# Reviewing a minibinder interface with a Nitrospinaceae CBS domain-containing protein

Target, a CBS domain-containing protein from Nitrospinaceae: MSLIGQIASPTPTLDSATLIFDAIEYLISNDCDHAFVQHEGETAGIVSAGQLLENYSSKDLSNTSIREYMEPLLTIKQDEPQARAAKIMSEHEVGCIAVTNQNGALVGVACLKKLNGSLSEY

Starting minibinder, 89 residues: SKKLLKKLKKIVKRMEALEKKVKGGEIDEEAIEEAVEEFDEVSRQFLVAEYEAGIKGKRKLTPEEAEEFAEMKELLGDYDKFIEVVEAN

Predicted starting complex, target first:
């Protein structure tokens, strides 16, 4: 059984006050698809480059923070089966899920695109 | 890319001309709306193109990449000033 932790990608954390343009620039510069969003010292959400690029208004790029665009954090422990993660993501209509270790610390993001590659062995 | 930045610079020049007319009391709503929509579209194309080019793994941008993002940021400043003028009138 393949575990979800095996396909979790390392994921940076950005402060919630980070402006949209700066977040996009950071993600591009670091070749990252996602960032966790930290608000007042706690992880409060997640953003993706695709989501930001699709949904921003030019009026927002230099004066709106990623706090306004972040999505709720949905989590799963790294030792759960990949099939379990896929089911959860399908039920919540999301394409990616945050992965935690047994202590609840975030270790990365796993996405359905990676799972399609893993689950294509019918 | 340099091509998309060149397009943005042209749009900003149109916005500067429209800005002067707005300050003089000439409000061409259609021209303003067109310039805003075009800036929106081309700026998105720029950011998508940079993302799709896969600027990889660098903790710091290359000098060329940093220059392009700095230019884009300056153009966003010009865009913001235009919007402020339009909304004040």
């Amino acid at each position: 059984m393949s575990l979800i932790g095996q396909i979790a990608s390392p994921t940076p954390t950005l402060d919630s006050a980070t402006l949209i343009f700066d977040a996009i620039e950071y993600l591009i510069s670091n070749d990252c698809d996602h960032a966790f969003v930290q608000h007042e010292g706690e992880t409060a959400g997640i953003v993706s480059a695709g989501q930001l690029l699709e949904n921003y208004s030019s009026k927002d790029l230099s004066n709106t923070s990623i706090r306004e665009y972040m999505e709720p954090l949905l989590t799963i422990k790294q030792d759960e089966p990949q099939a379990r993660a896929a089911k959860i993501m399908s039920e919540h209509e999301v394409g990616c899920i945050a992965v935690t270790n047994q202590n609840g610390a975030l270790v990365g993001v796993a996405c359905l695109k990676k799972l399609n590659g893993s689950l294509s062995e019918y | 890319s340099k091509k998309l930045l060149k397009k943005l610079k042209k749009i900003v020049k149109r916005m500067e001309a429209l800005e002067k007319k707005v300050k003089g009391g000439e409000i061409d709503e259609e021209a303003i709306e067109e310039a805003v929509e075009e800036f929106d579209e081309v700026s998105r194309q720029f950011l998508v193109a940079e993302y799709e080019a896969g600027i990889k793994g660098k903790r710091k941008l290359t000098p060329e990449e940093a220059e392009e993002f700095a230019e884009m940021k300056e153009l966003l400043g010009d865009y913001d000033k235009f919007i402020e003028v339009v909304e004040a009138n």

The site was a largely helical surface on which target Phe21, Ile24, Ile28, Leu53, Tyr56 and Leu61 formed a hydrophobic patch, bordered by Asp22, Glu25, Ser58 and Ser62. The starting binder met it mainly through its second helix, bearing Arg44, Leu47, Tyr51 and Ile55, and its third, bearing Phe69, Met72, Lys73 and Leu76. All structures and binding effects were computed, and none was tested experimentally.

## Leu47Met, Tyr51Ser and Lys58Glu

Basically, these swaps pushed predicted binding sharply downward from the starting design. Binder Leu47 had nestled among target Phe21, Ile24, Leu53, Tyr56 and Leu61, whereas methionine reached only Phe21 and Ile24. Binder Ser51 lost tyrosine's contact with target Ala49, and Glu58 merely grazed target Asp31. Thinner coverage of the hydrophobic patch was the likely cost, and the starting design remained the current lead.

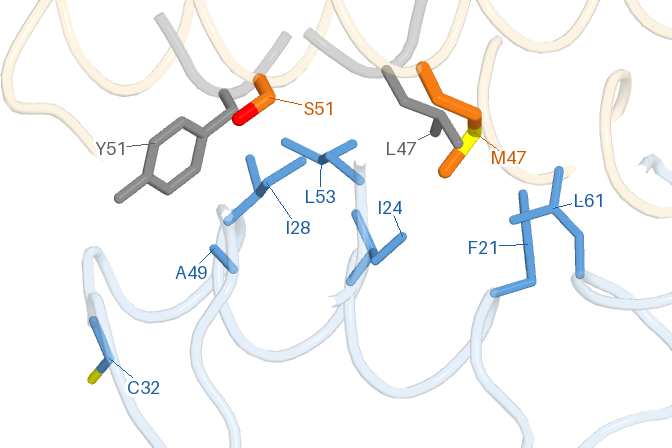
Leu47Met and Tyr51Ser near target Phe21, Ile24, Ile28 and Leu53, with old side chains gray, new ones orange and target residues blue. Only one of the repeated predictions is pictured each time, with dashes for its possible hydrogen bonds; the text goes by what most predictions agree on, which may be fewer bonds.

## Ile55Ser and Lys73Arg

The models suggested that this pair might render the binder more potent at binding than the current lead. Binder Arg73 kept lysine's contacts with target Phe21 and Asp22 and added a salt bridge to Glu25, plausibly because its broad guanidinium group could span neighboring carboxylates. Binder Ser55 gave up packing against target Ile28, while binder Asp80 gained a hydrogen bond to target Asn63. Both swaps were carried forward.

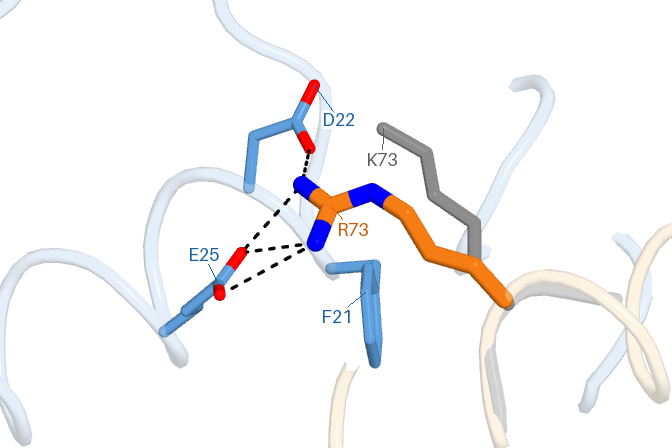
Lys73Arg beside target Phe21, Asp22 and Glu25.

## Arg59Thr and Tyr79Gln

Arg59Thr with Tyr79Gln: a far worse predicted binder than the current lead. Binder Tyr79 had rested against target Ser58 and Lys59, while binder Arg59 only brushed target Ser29 and Asn30. Losing the aromatic surface may have mattered, but the mutant could not be placed reliably on the target. Neither swap was kept.

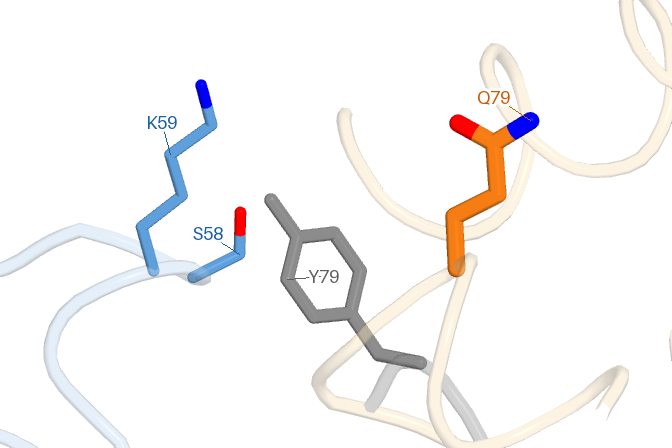
Tyr79Gln with target Ser58 and Lys59.

## Phe69Tyr, Met72Leu and Arg73Leu

Due to these swaps, the modeled interaction was severely undermined, and the current lead stood. All three original binder residues had touched target Phe21, and Arg73 had also paired with target Asp22 and Glu25. No dependable complex emerged, so disturbed packing around that ring and the lost positive charge were only possible explanations.

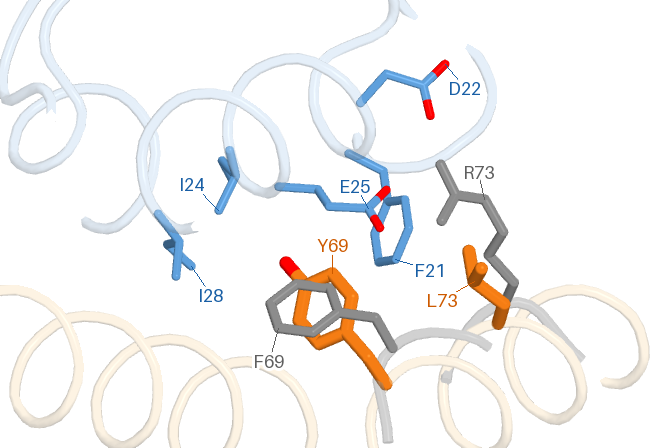
Phe69Tyr and Arg73Leu near target Phe21, Asp22, Glu25 and Ile28.

## Asp40Asn, Tyr51Leu and Asp80Pro

Basically, this trio drove predicted binding far downward and was dropped. Binder Asp40 had hydrogen-bonded to target Ser58, and Asp80 to target Ser62 and Asn63. Binder Tyr51 had covered target Ile28, Ala49 and Leu53 while bonding to Asp33. Leucine lacked tyrosine's hydroxyl, and proline could have distorted the third helix, but the mutant's placement was too uncertain to tell.

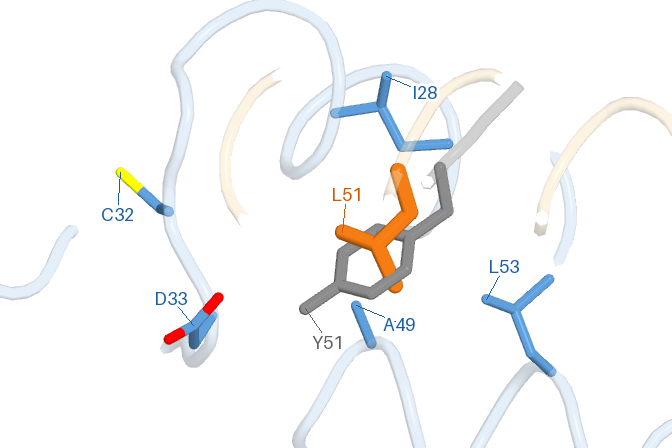
Tyr51Leu among target Ile28, Asp33, Ala49 and Leu53.

## Phe39Tyr and Phe69Ile

By prediction, these swaps might leave the binder about as potent at binding as the current lead. Binder Tyr39 lay against target Ser58 just as phenylalanine had, and Ile69 held target Phe21 and Glu25 but lost Ile28. New hydrogen bonds from binder Ser43 to target Tyr56 and from binder Arg44 to the target Leu53 backbone may have compensated. Neither swap was adopted.

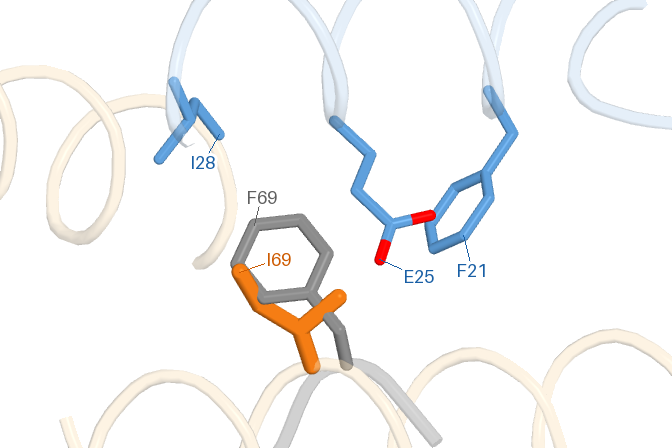
Phe69Ile with target Phe21, Glu25 and Ile28.

## Ala17Lys, Arg44His and Tyr79Phe

These three swaps together: a better predicted binder, which became the current lead. Binder His44 preserved arginine's packing against target Tyr56 and added a hydrogen bond to the target Leu53 backbone, suggesting that a compact polar ring suited this spot. Binder Phe79 retained target Ser58 and Lys59 without a hydroxyl, and binder Lys17 made no lasting target contact. Their separate contributions were unresolved.

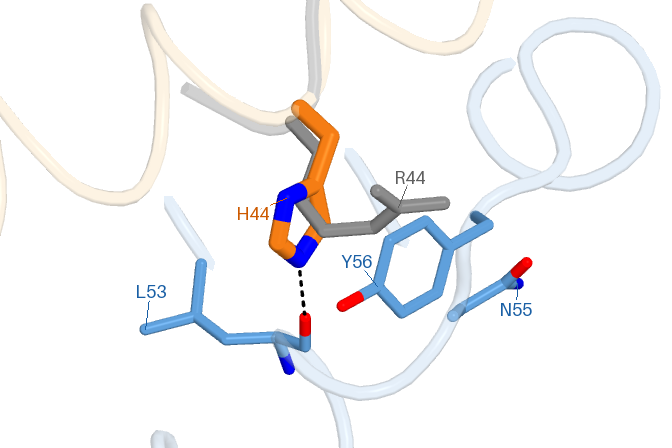
Arg44His beside target Leu53, Asn55 and Tyr56.

## Ser43Phe, Lys58Gln and Leu61Ile

After these swaps, the computed interaction was essentially undisturbed, and the current lead stayed. Binder Phe43 traded serine's hydrogen bond to target Ser58 for packing against target Phe21 and Leu61. In the binder's loop, Gln58 and Ile61 made backbone hydrogen bonds to target Asp31 and Ser29, respectively. Losses elsewhere, including binder Leu47's contact with target Phe21, may have offset the gains.

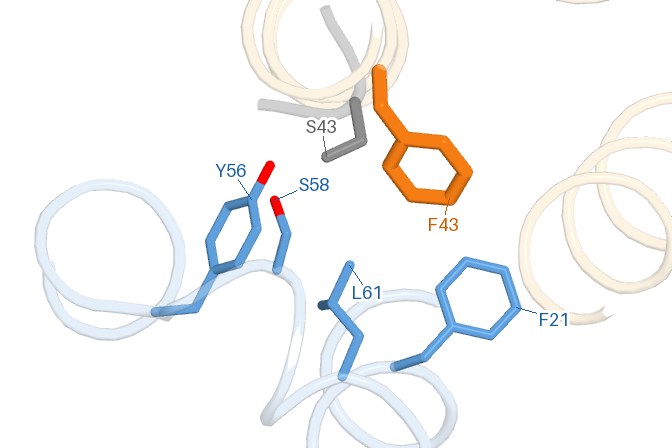
Ser43Phe among target Phe21, Tyr56, Ser58 and Leu61.

## Val48Ile, Leu61Phe and Arg73His

Basically, this combination pushed expected binding steeply downward and was discarded. Binder Val48 had scarcely met target Leu53, whereas binder Leu61 had leaned on target Ile28 and Ser29. Histidine, shorter and mostly neutral, probably could not replace binder Arg73's salt bridges, and phenylalanine may have crowded the loop. There was no trustworthy bound arrangement to check either idea against.

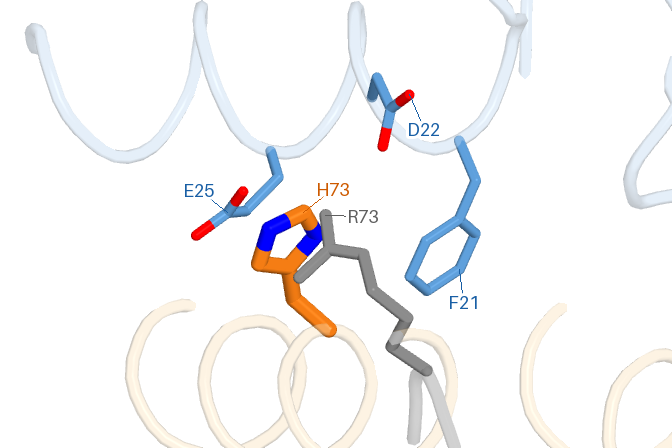
Arg73His near target Phe21, Asp22 and Glu25.

## Glu50Phe and Arg73Leu

Modeling indicated that these swaps might render the binder far less potent at binding than the current lead, which was retained. Binder Glu50 had only skimmed target Ile28, so the more evident loss was Arg73's pairing with target Asp22 and Glu25. The mutant settled into no convincing position, however, and the bulky phenylalanine could also have contributed.

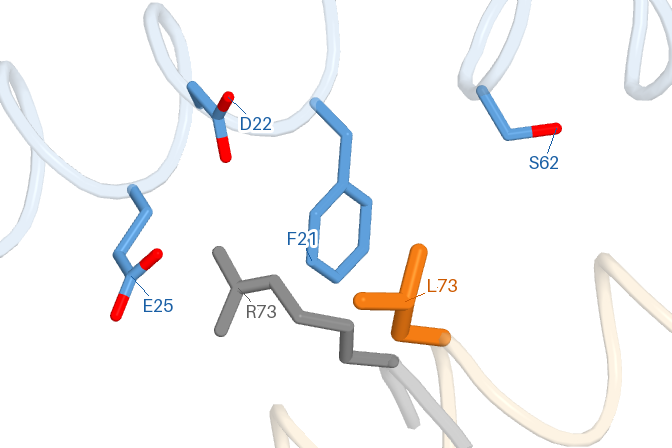
Arg73Leu with target Phe21, Asp22, Glu25 and Ser62.

## Asp40Thr, Arg73Ala and Glu87Val

This set of swaps: a much worse binder by prediction, and not carried forward. Binder Thr40 touched target Ser58 without aspartate's hydrogen bonds. Binder Ala73 still met target Phe21 but formed no salt bridges, and Val87 lost glutamate's salt bridge to target Lys59. Nonpolar contact apparently could not make up for these polar links around the patch.

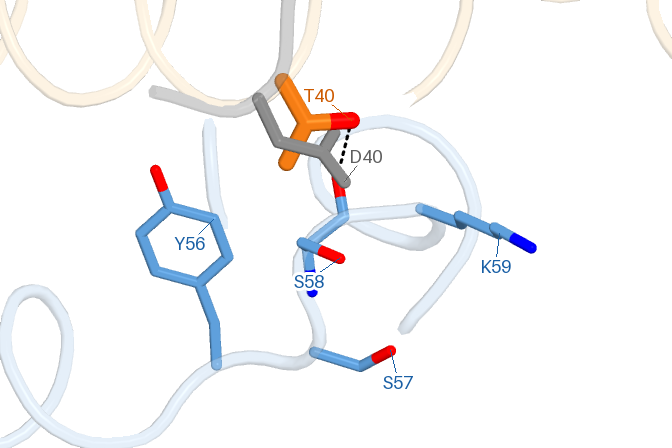
Asp40Thr beside target Tyr56, Ser57, Ser58 and Lys59.

## Glu50Met, Ser55Ile and Lys58Ser

Due to these swaps, the predicted interaction was reinforced, and the mutant became the current lead. Binder Met50 packed against target Ile28, which glutamate had hardly reached, and the restored Ile55 covered target Ile28, Asp31 and Cys32. Binder Ser58, like lysine before it, only grazed target Asp31. Fuller hydrophobic enclosure of target Ile28 was the likeliest explanation, although no swap was tested alone.

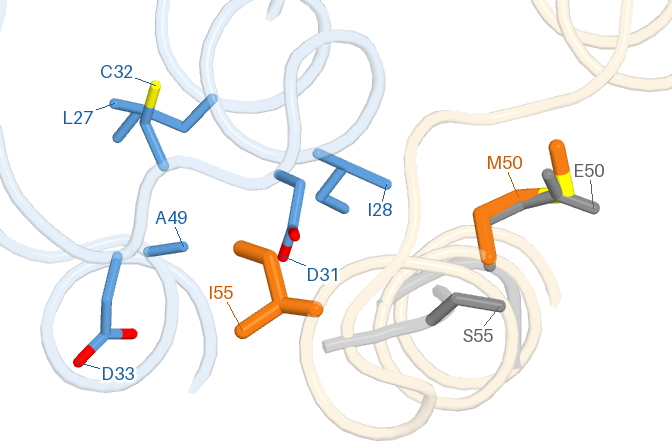
Ser55Ile and Glu50Met near target Ile28, Asp31 and Cys32, with the old binder laid onto the new pose.

## Asp40Ser and Met72Phe

Basically, this pair moved predicted binding almost nowhere, leaving the current lead in place. Binder Ser40 maintained the hydrogen bond to target Ser58, suggesting that a small neutral side chain could do that job. Binder Phe72 reached target Leu61 as well as Phe21, but binder Leu47 lost target Ile24, perhaps canceling any benefit.

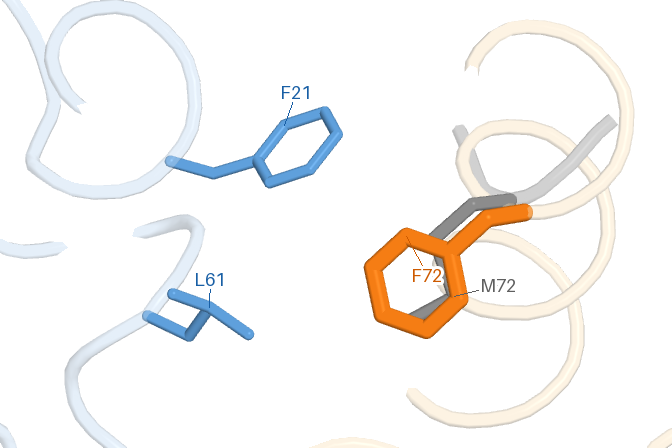
Met72Phe with target Phe21 and Leu61.

## Leu47Tyr and Leu76Met

As computed, these swaps might render the binder much less potent at binding than the current lead. Binder Tyr47 retained only target Ile24 and Tyr56, and Met76 kept target Leu61 but lost Phe21. Binder Ile55 also slipped off target Ile28 and Cys32. The larger tyrosine may have fitted the patch poorly and shifted the helix. Both swaps were rejected.

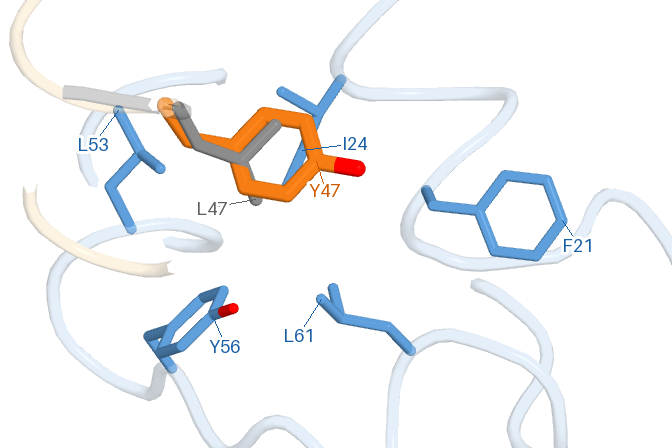
Leu47Tyr among target Phe21, Ile24, Leu53, Tyr56 and Leu61.

## Met50Lys, Met72Trp and Arg73Phe

These swaps combined: a far worse predicted binder, so the current lead held. Binder Met50 had covered target Ile28, while Met72 and Arg73 had flanked target Phe21. The swaps put charge at a hydrophobic contact, added bulk and removed the partner of target Asp22 and Glu25. Without a credible model of the complex, any of these could have been responsible.

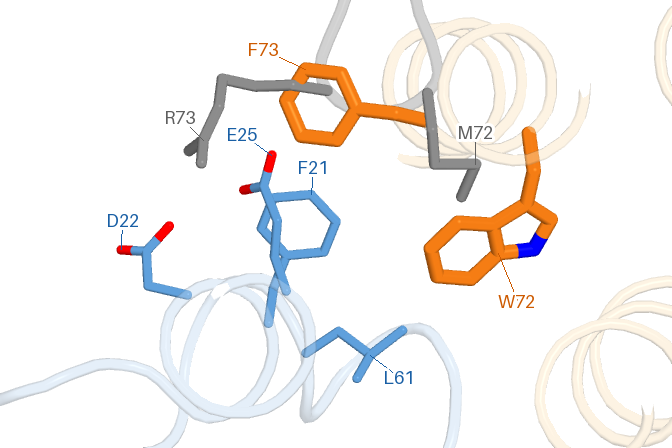
Arg73Phe and Met72Trp near target Phe21, Asp22, Glu25 and Leu61.

## Ser58Gln, Lys60Arg and Arg73Leu

Due to these swaps, the modeled interaction was badly undermined, and none was kept. Binder Gln58 remained marginal at target Asp31, and Arg60 replaced packing against target Asn30 with a hydrogen bond. Binder Leu73 kept target Phe21 but lost the salt bridges to Asp22 and Glu25. That loss seemed the likeliest cause, though binder Leu47 also left target Phe21 and binder Leu61 lost its backbone bond to target Ser29.

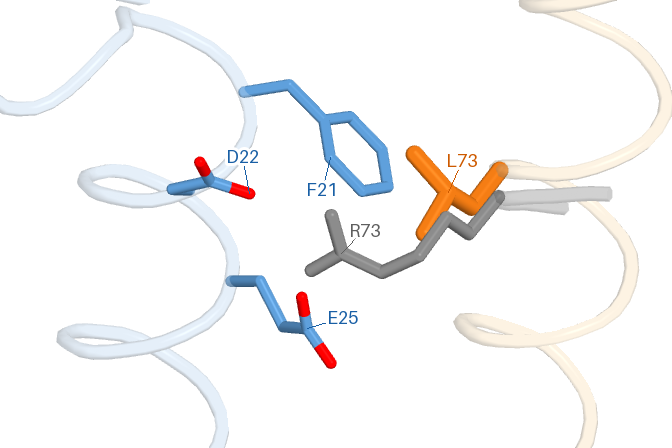
Arg73Leu beside target Phe21, Asp22 and Glu25.

## The resulting design

The best design came from the Glu50Met, Ser55Ile and Lys58Ser mutant. It differed from the start by Ala17Lys, Arg44His, Glu50Met, Lys58Ser, Lys73Arg and Tyr79Phe, position 55 having returned to isoleucine. It was predicted to bind far better than the starting design, with a confidently modeled interface.

Final sequence: SKKLLKKLKKIVKRMEKLEKKVKGGEIDEEAIEEAVEEFDEVSHQFLVAMYEAGIKGSRKLTPEEAEEFAEMRELLGDFDKFIEVVEAN

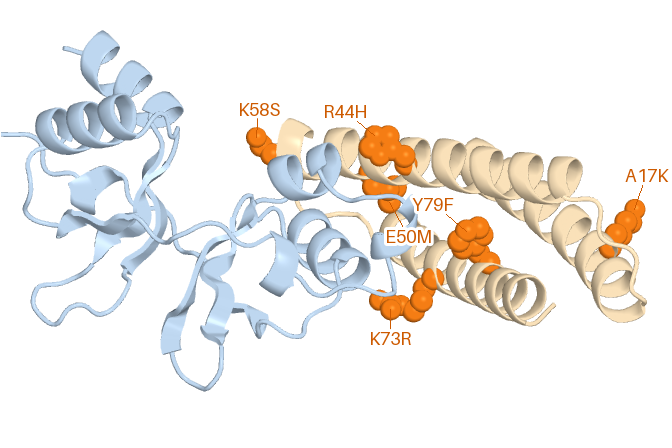
The whole final complex, with the target pale blue, the binder pale orange and side chains that differ from the start as orange spheres.

## What the predictions favored

The predictions favored a closely fitted hydrophobic center. Binder Leu47 spanned the patch, Tyr51 covered target Ile28 and Leu53, and binder Phe69, Met72 and Leu76 surrounded target Phe21. Nonpolar Met50 and Ile55 on the binder, introduced together, extended the cover over target Ile28.

At the rim, they favored arginine at binder position 73, facing target Asp22 and Glu25. Every mutant that replaced it fared far worse, although each carried other swaps. Histidine at binder position 44 appeared to suit target Tyr56, while hydrogen-bonding side chains at binder positions 40 and 80 met target Ser58 and Ser62. Extra aromatic packing at binder position 43 or 72 brought no net gain in the combinations tried.

The changes to avoid, judging from these grouped swaps, were removing the positive charge at binder position 73, replacing Leu47 with methionine or tyrosine, stripping the ring from Tyr51, and placing proline in the third helix.